User: The target is a polymerase nucleotidyl transferase domain-containing protein from Cyanophyceae.

Target sequence: MLNQPISTVLTQVQQKLKQLYGEQLEKLILYGSQARGTAQPDSDIDILIVLKDVFNYSQESEKISQLIADLCLEYNVLISCAFANSEQLENYDSGFFGNVRKDGLVI

Starting nanobody, numbered sequentially: ELQLVESGGGLVQAGGSLTVSCAASGFIFSRYIMGWSRQAPGKERELVAAISIDGTGTYADTVKGRFTISRDNAKNTLYLQMNSLKPEDTAMYYCAKINVEPYESPRYWGQGTQVTVSG

Computed backbone of the complex, before any changes:
């Protein structure tokens, strides 16, 4: 029936981040336990925000900070966001990006 | 090593006030959204307040107007000032780090600090 908590939250995250980033947003990837299907009731929702171009982490973190805090409170969840560009996602050889490529779900 | 250590909990009468705090170490505190959650026995964990990187607080309806979240980035410390406390506020209060980074960061909660409101 309804995947109320996670599907609703993901829809809101997607809509808000599309509004905020517009054309700069390449895609959003759900990763971690939610994407693997191993999430517990209190598990975080882990989102990778993929931007088309180079970015400044401090600037982007500040830009989304209030939006994420608001959504966390509204839905009583923890939403963890990370940033990458397409070059990092596709080419960077790390444990993190390896796991995202393996288990991540484009949303 | 990443650590979140809550303190300041205790027993307080209804209508009273209490401040709990969270000492953070092992990460750059000023770069993260931080929050306070609480959990009473047999209940779901409830996020009651979050504070943005620029210091703006957001609150659950159940505590809005009574609780104030704040941060001191120089001391790597998060605070929750709780006023007009009710028995329903009785819970273990946990500090939470909300990640905003390009690479893996472990998510975890602190050990918690007990707040008990009598009356």
């Amino acid at each position: 029936m309804l995947n109320q908590p996670i599907s609703t939250v993901l829809t809101q995250v997607q809509q808000k981040l599309k509004q905020l980033y517009g054309e700069q947003l390449e895609k959003l990837i759900l990763y971690g336990s939610q994407a693997r299907g191993t999430a517990q009731p209190d598990s975080d929702i882990d989102i990778l925000i993929v931007l088309k171009d180079v970015f400044n982490y401090s600037q982007e973190s500040e830009k989304i900070s209030q939006l994420i805090a608001d959504l966390c409170l509204e839905y009583n969840v923890l939403i963890s966001c990370a940033f990458a560009n397409s070059e990092q996602l596709e080419n960077y050889d790390s444990g993190f990006f390896g796991n995202v490529r393996k288990d991540g779900l484009v949303i | 090593e990443l650590q979140l250590v809550e303190s300041g909990g205790g027993l307080v009468q209804a209508g009273g006030s209490l401040t709990v705090s969270c000492a953070a170490s092992g990460f750059i505190f000023s770069r993260y959204i931080m929050g306070w959650s609480r959990q009473a026995p047999g209940k779901e964990r409830e996020l009651v307040a979050a504070i943005s990187i620029d210091g703006t607080g957001t609150y659950a309806d159940t505590v809005k107007g009574r609780f104030t979240i704040s941060r001191d980035n120089a001391k790597n410390t998060l605070y929750l000032q709780m006023n007009s406390l009710k028995p329903e506020d009785t819970a273990m209060y946990y500090c939470a780090k909300i990640n905003v980074e390009p690479y893996e960061s472990p998510r975890y909660w602190g050990q918690g600090t007990q707040v008990t409101v009598s009356g």

All structures and outcomes here are computed predictions, with nothing measured in a lab.

What does S52Q in the binder's CDR2 do in the first round?

Reply: Ser52 rests against the target's helical Ser65. The substitution is predicted to be damaging, and no reliable pose emerges. Glutamine may be too long to fit beside the helix. The starting design remains the template, the best design so far.

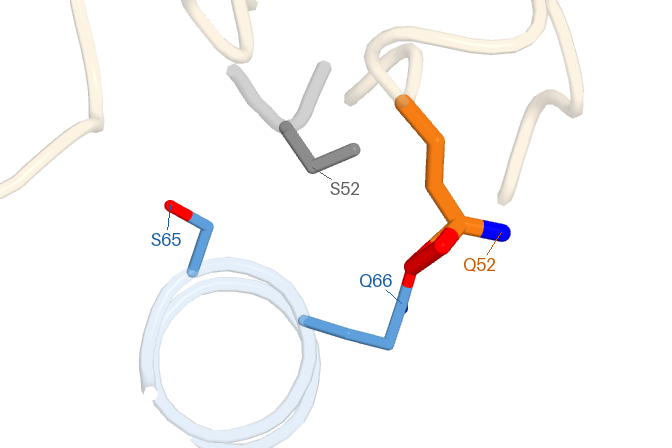
S52Q near target Ser65 and Gln66, with the old side chain gray, the new one orange and target residues blue. Each close-up shows one of several predicted models, with close polar atoms joined by dashes; only those that persist from model to model count as bonds in the text.

User: What about I33Q in CDR1?

Reply: Ile33 lies against target Ser65 and Ile68. Glutamine is predicted to be damaging here too, leaving the complex uncertain. A polar amide probably makes a poor partner for the hydrophobic Ile68.

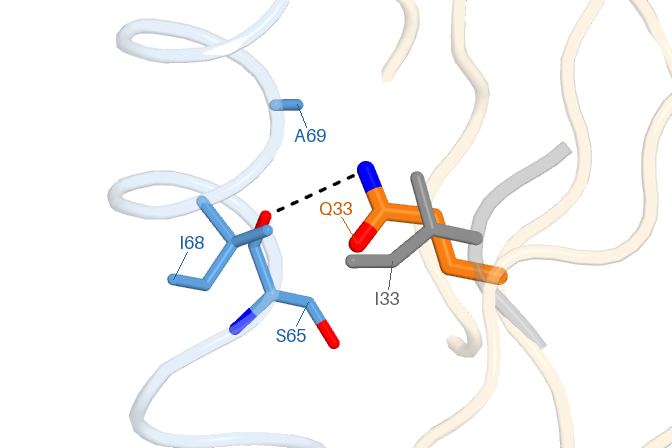
I33Q beside target Ser65, Ile68 and Ala69.

User: And E101V in CDR3?

Reply: Glu101 forms a backbone-to-backbone hydrogen bond with target Cys81, in a strand. The change is predicted to be tolerated, and the template stays. Valine meets target Tyr57, while binder Pro102 loses that contact and binder Asn99 loses its hydrogen bonds to target Ser80 and Cys81. The gain may offset the losses.

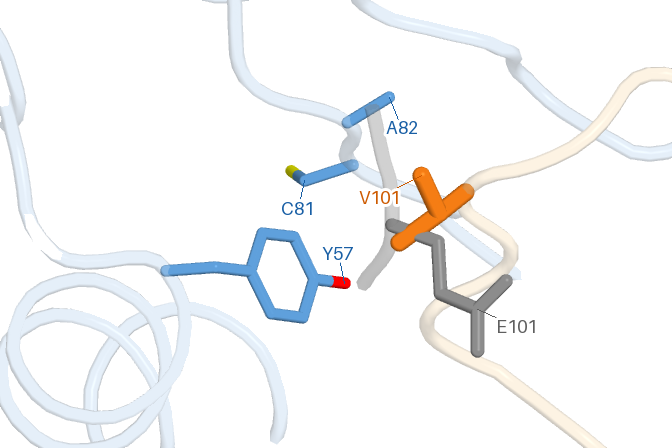
E101V with target Tyr57, Cys81 and Ala82.

User: How do I98R, Y103I and E104D fare together?

Reply: In CDR3, Ile98 contacts target Leu78, Tyr103 leans on target Phe96, and Glu104 grazes target Tyr31 and Phe96. The combination is predicted to be damaging, with no dependable pose. A charge beside Leu78 could be responsible, but this round cannot separate the substitutions.

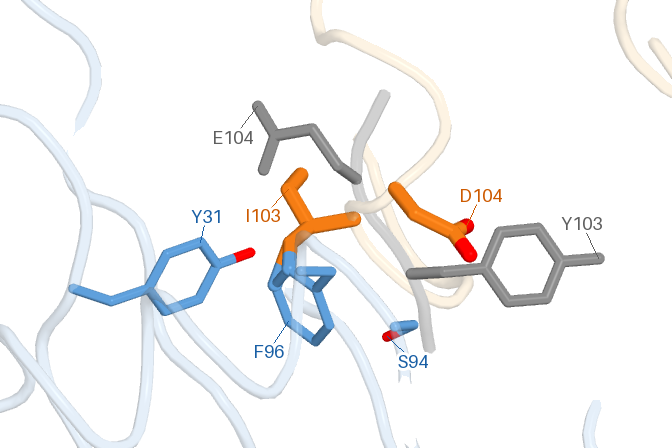
Y103I and E104D near target Tyr31, Ser94 and Phe96.

User: What happens with Y59F?

Reply: Tyr59 in CDR2 only brushes target Leu73. Removing its hydroxyl is predicted to be tolerated. Phenylalanine makes the same faint contact, suggesting that the hydroxyl adds little. The template keeps tyrosine.

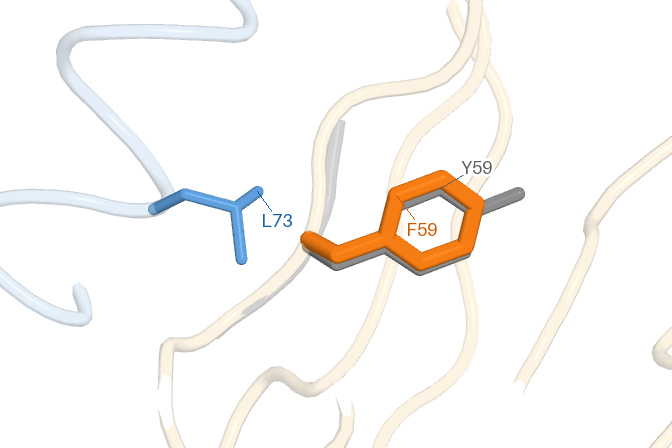
Y59F beside target Leu73.

User: And I33L, I98T and R107F in one round?

Reply: Ile33 meets target Ser65 and Ile68, and Ile98 meets target Leu78. Arg107 in CDR3 also touches Leu78 and forms salt bridges with target Asp44 and Asp46. This set is predicted to be damaging and gives no trustworthy pose. Losing the positive charge or hydrophobic bulk at 98 might explain it, though neither is tested alone here.

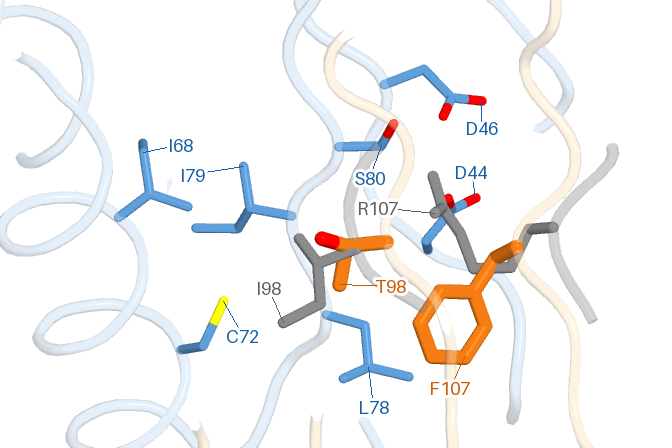
R107F and I98T among target Asp44, Asp46, Ile68, Cys72 and Leu78.

User: What does Y103P do?

Reply: Tyr103 sits against target Phe96. Proline is predicted to be advantageous and enters the template. It hardly reaches Phe96, but binder Pro102 gains contact with target Ala82, while binder Asn99 loses its hydrogen bonds to the strand. The contacts alone don't explain the gain; consecutive prolines may restrain CDR3 in a useful shape.

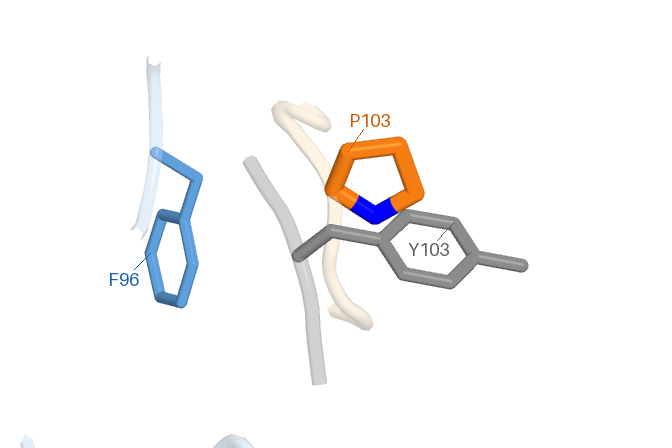
Y103P beside target Phe96.

User: On that template, what about R107Y?

Reply: Arg107 now touches target Asp44 and Leu78, with a salt bridge to Asp44. Tyrosine is predicted to be damaging. It still reaches Asp44 but gives up the salt bridge and Leu78, suggesting that this acidic patch prefers a positive partner.

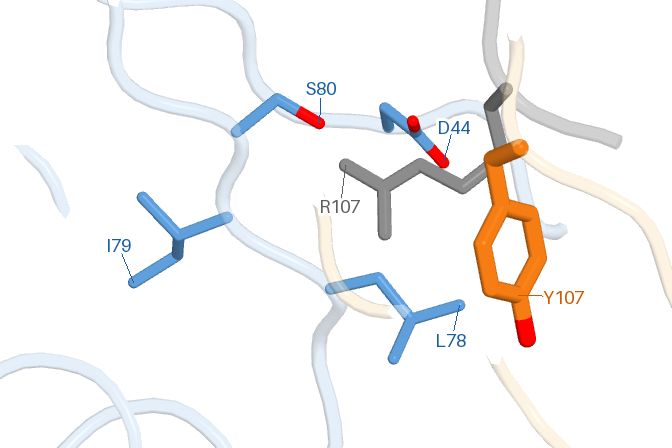
R107Y with target Asp44, Leu78, Ile79 and Ser80.

User: How about S52T, V100L and R107K together?

Reply: Ser52 contacts target Ser65, Val100 in CDR3 skims target Tyr57, Ser80 and Cys81, and Arg107 engages target Asp44 and Leu78. The trio is predicted to be advantageous and becomes the template.

Thr52 reaches both Ser65 and Gln66 on the target helix. Leu100 rests on target Ser61, and its backbone hydrogen-bonds to Tyr57 and Cys81. Lys107 has no consistent partner. Elsewhere, binder Pro103 picks up target Tyr31 and binder Thr56 leaves Gln66. A closer fit along the helix may help, but no single substitution can take the credit.

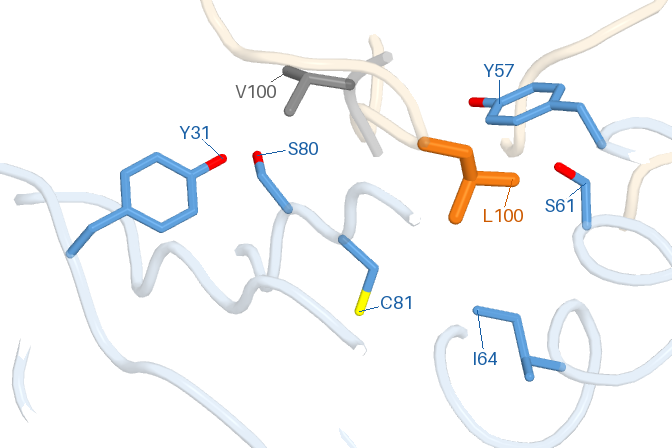
V100L among target Tyr31, Tyr57, Ser61, Ile64, Ser80 and Cys81.

User: What does E101G do?

Reply: Glu101 lies on target Tyr57 and pairs with the backbone of target Cys81. Removing its side chain is predicted to be advantageous, so glycine is carried forward. Gly101 hydrogen-bonds to the backbone of target Phe83, while binder Leu100 and Ile33 gain side-chain contact with target Cys81 and Ala69, respectively. Glycine's small size and flexibility probably let the loop settle along the strand.

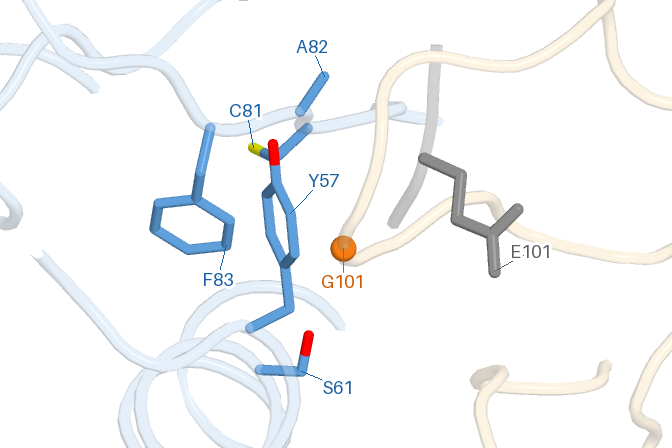
E101G with target Tyr57, Ser61, Cys81, Ala82 and Phe83.

User: And G101A?

Reply: Gly101 holds that backbone bond to target Phe83. Adding a methyl group is predicted to be damaging. Alanine instead touches and hydrogen-bonds to target Tyr57, and binder Ile33 loses target Ala69. Even a small side chain seems to displace the loop.

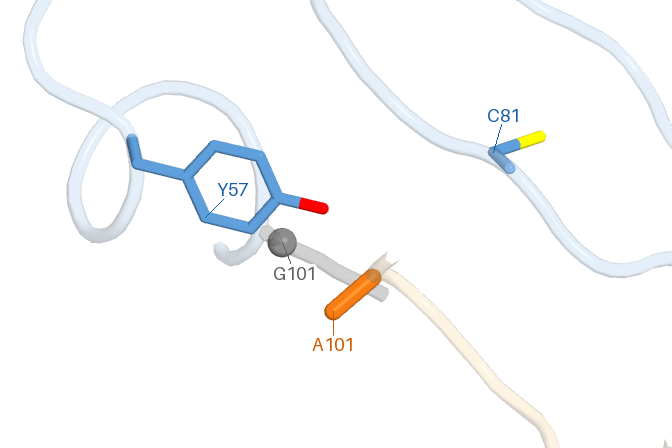
G101A near target Tyr57 and Cys81, with the old binder laid onto the new pose.

User: What about G101V?

Reply: This again replaces the glycine paired with target Phe83, and it is predicted to be severely damaging. Valine's backbone bonds to target Cys81 instead. Binder Ile33 loses target Ala69, and binder Thr58 loses its hydrogen bond to target Asp70. Valine's earlier tolerance in place of glutamate may mean that both lack glycine's close fit.

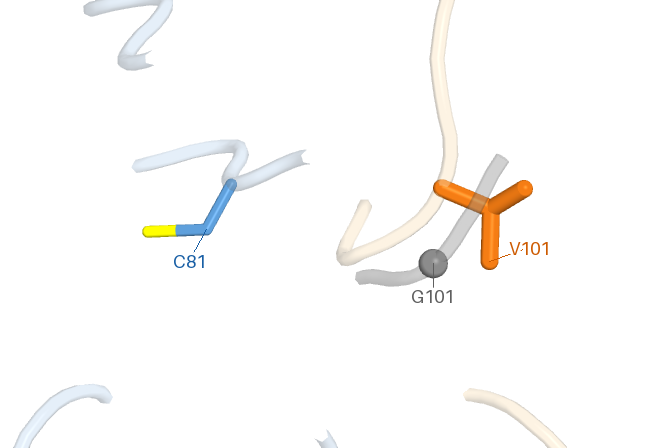
G101V near target Cys81, with the old binder laid onto the new pose.

User: How does P102V fare?

Reply: Pro102 rests against target Tyr57. Valine is predicted to be tolerated, although it only grazes that ring, so neither the close contact nor this proline's rigidity appears essential. The template is unchanged.

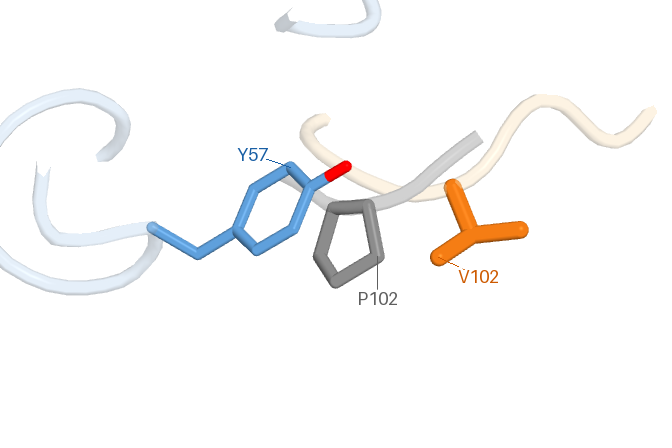
P102V beside target Tyr57.

User: What about L100V, returning to the starting residue?

Reply: Leu100 now nestles against target Ile64, Ile68 and Cys81. The return is predicted to be advantageous and joins the template. Valine contacts target Ser61 and Ile64, and its backbone hydrogen-bonds to Ser61, though binder Ile33 loses target Ala69. With glycine next door, the shorter side chain may seat the loop better against the helix.

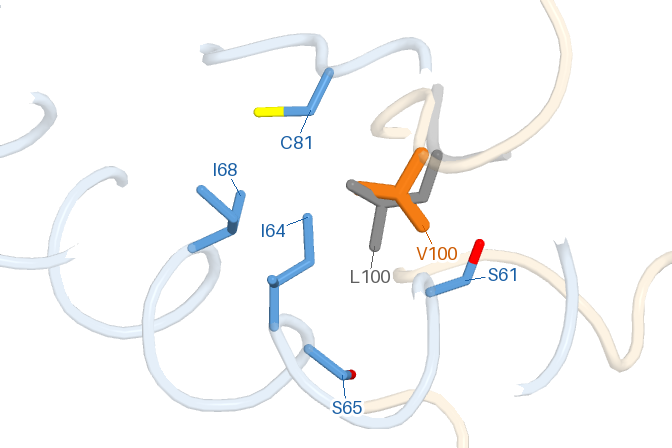
L100V among target Ser61, Ile64, Ser65, Ile68 and Cys81.

User: And A96Y, at the base of CDR3?

Reply: Binder Ala96 scarcely reaches target Leu78. Tyrosine is predicted to be tolerated, and the template keeps alanine. The ring lies on Leu78, binder Leu47 trades target Leu73 for Asn76 and Val77, and binder Glu104 hydrogen-bonds to the backbone of target Phe96. These added contacts bring no evident benefit.

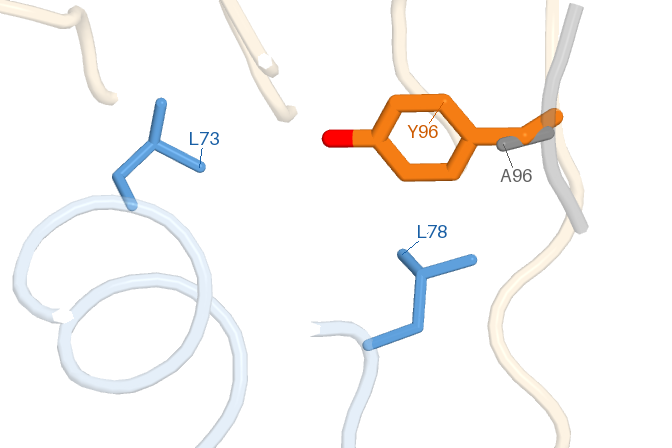
A96Y near target Leu73 and Leu78.

User: What happens with N99Y?

Reply: Asn99 in this template pairs backbone to backbone with target Cys81. The substitution is predicted to be strongly damaging. Tyrosine keeps that bond and adds contact with target Cys81 and Ala82, so the contacts don't account for the drop. Its bulk may strain the loop.

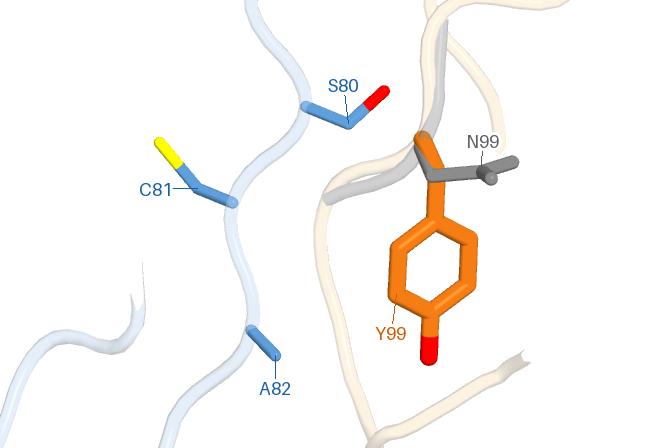
N99Y along target Ser80, Cys81 and Ala82.

User: And G101Y?

Reply: Gly101 now bonds to the backbones of both target Cys81 and Phe83. Tyrosine is predicted to be highly damaging. It lies on target Tyr57 and loses both bonds. Binder Lys107 also exchanges its salt bridge with target Asp46 for contacts with target Asp42 and Leu78. As with alanine and valine, a side chain here seems to hinder pairing with the strand.

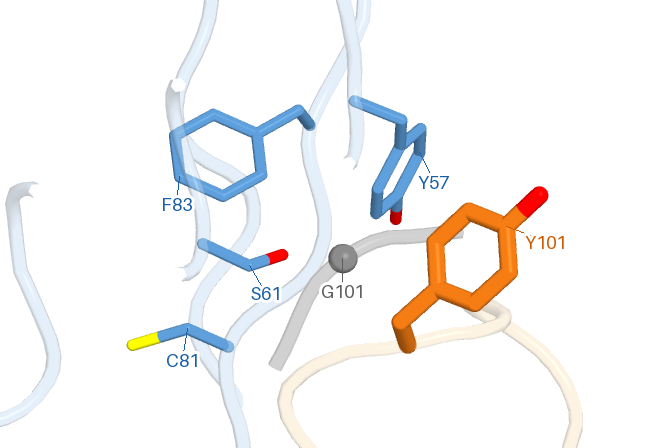
G101Y with target Tyr57, Ser61, Cys81 and Phe83.

User: Which design ranks best overall?

Reply: The best carries S52T, E101G, Y103P and R107K: ELQLVESGGGLVQAGGSLTVSCAASGFIFSRYIMGWSRQAPGKERELVAAITIDGTGTYADTVKGRFTISRDNAKNTLYLQMNSLKPEDTAMYYCAKINVGPPESPKYWGQGTQVTVSG

It is predicted to be far better than the start, with a confidently modelled interface.

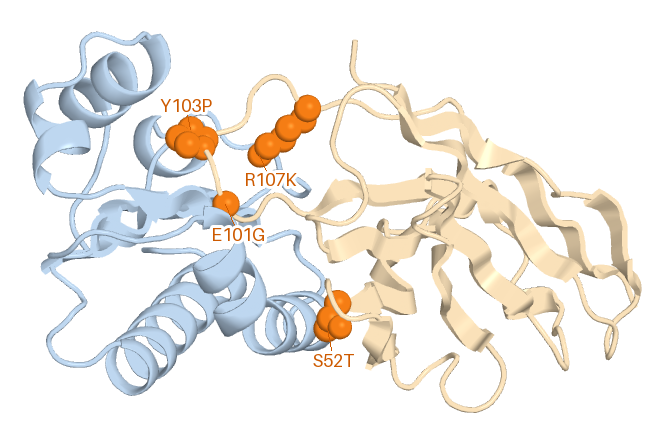
The whole final complex, with the target pale blue, the binder pale orange and side chains that differ from the start as orange spheres.

User: What does this target want from a binder?

Reply: The predictions favor a CDR3 whose backbone pairs with the target strand at Cys81 and Phe83, through binder Asn99 and Gly101. Between them, compact Val100 fits against target Ser61 and Ile64, and farther along, Pro103 meets target Phe96 and Phe97.

Along the target helix, they favor hydrophobic Ile33 and a small residue at binder position 52, supported by binder Ile53 and Thr58. Binder Leu47 and Ile98 cover target Cys72 and Leu78, while a positive side chain at 107 appears to suit target Asp44 and Asp46.

Binder positions 59, 96 and 102 accept the substitutions tried. The predictions argue against glutamine at 33 or 52, tyrosine at 107, and especially tyrosine at 99 or a bulky replacement for glycine at 101.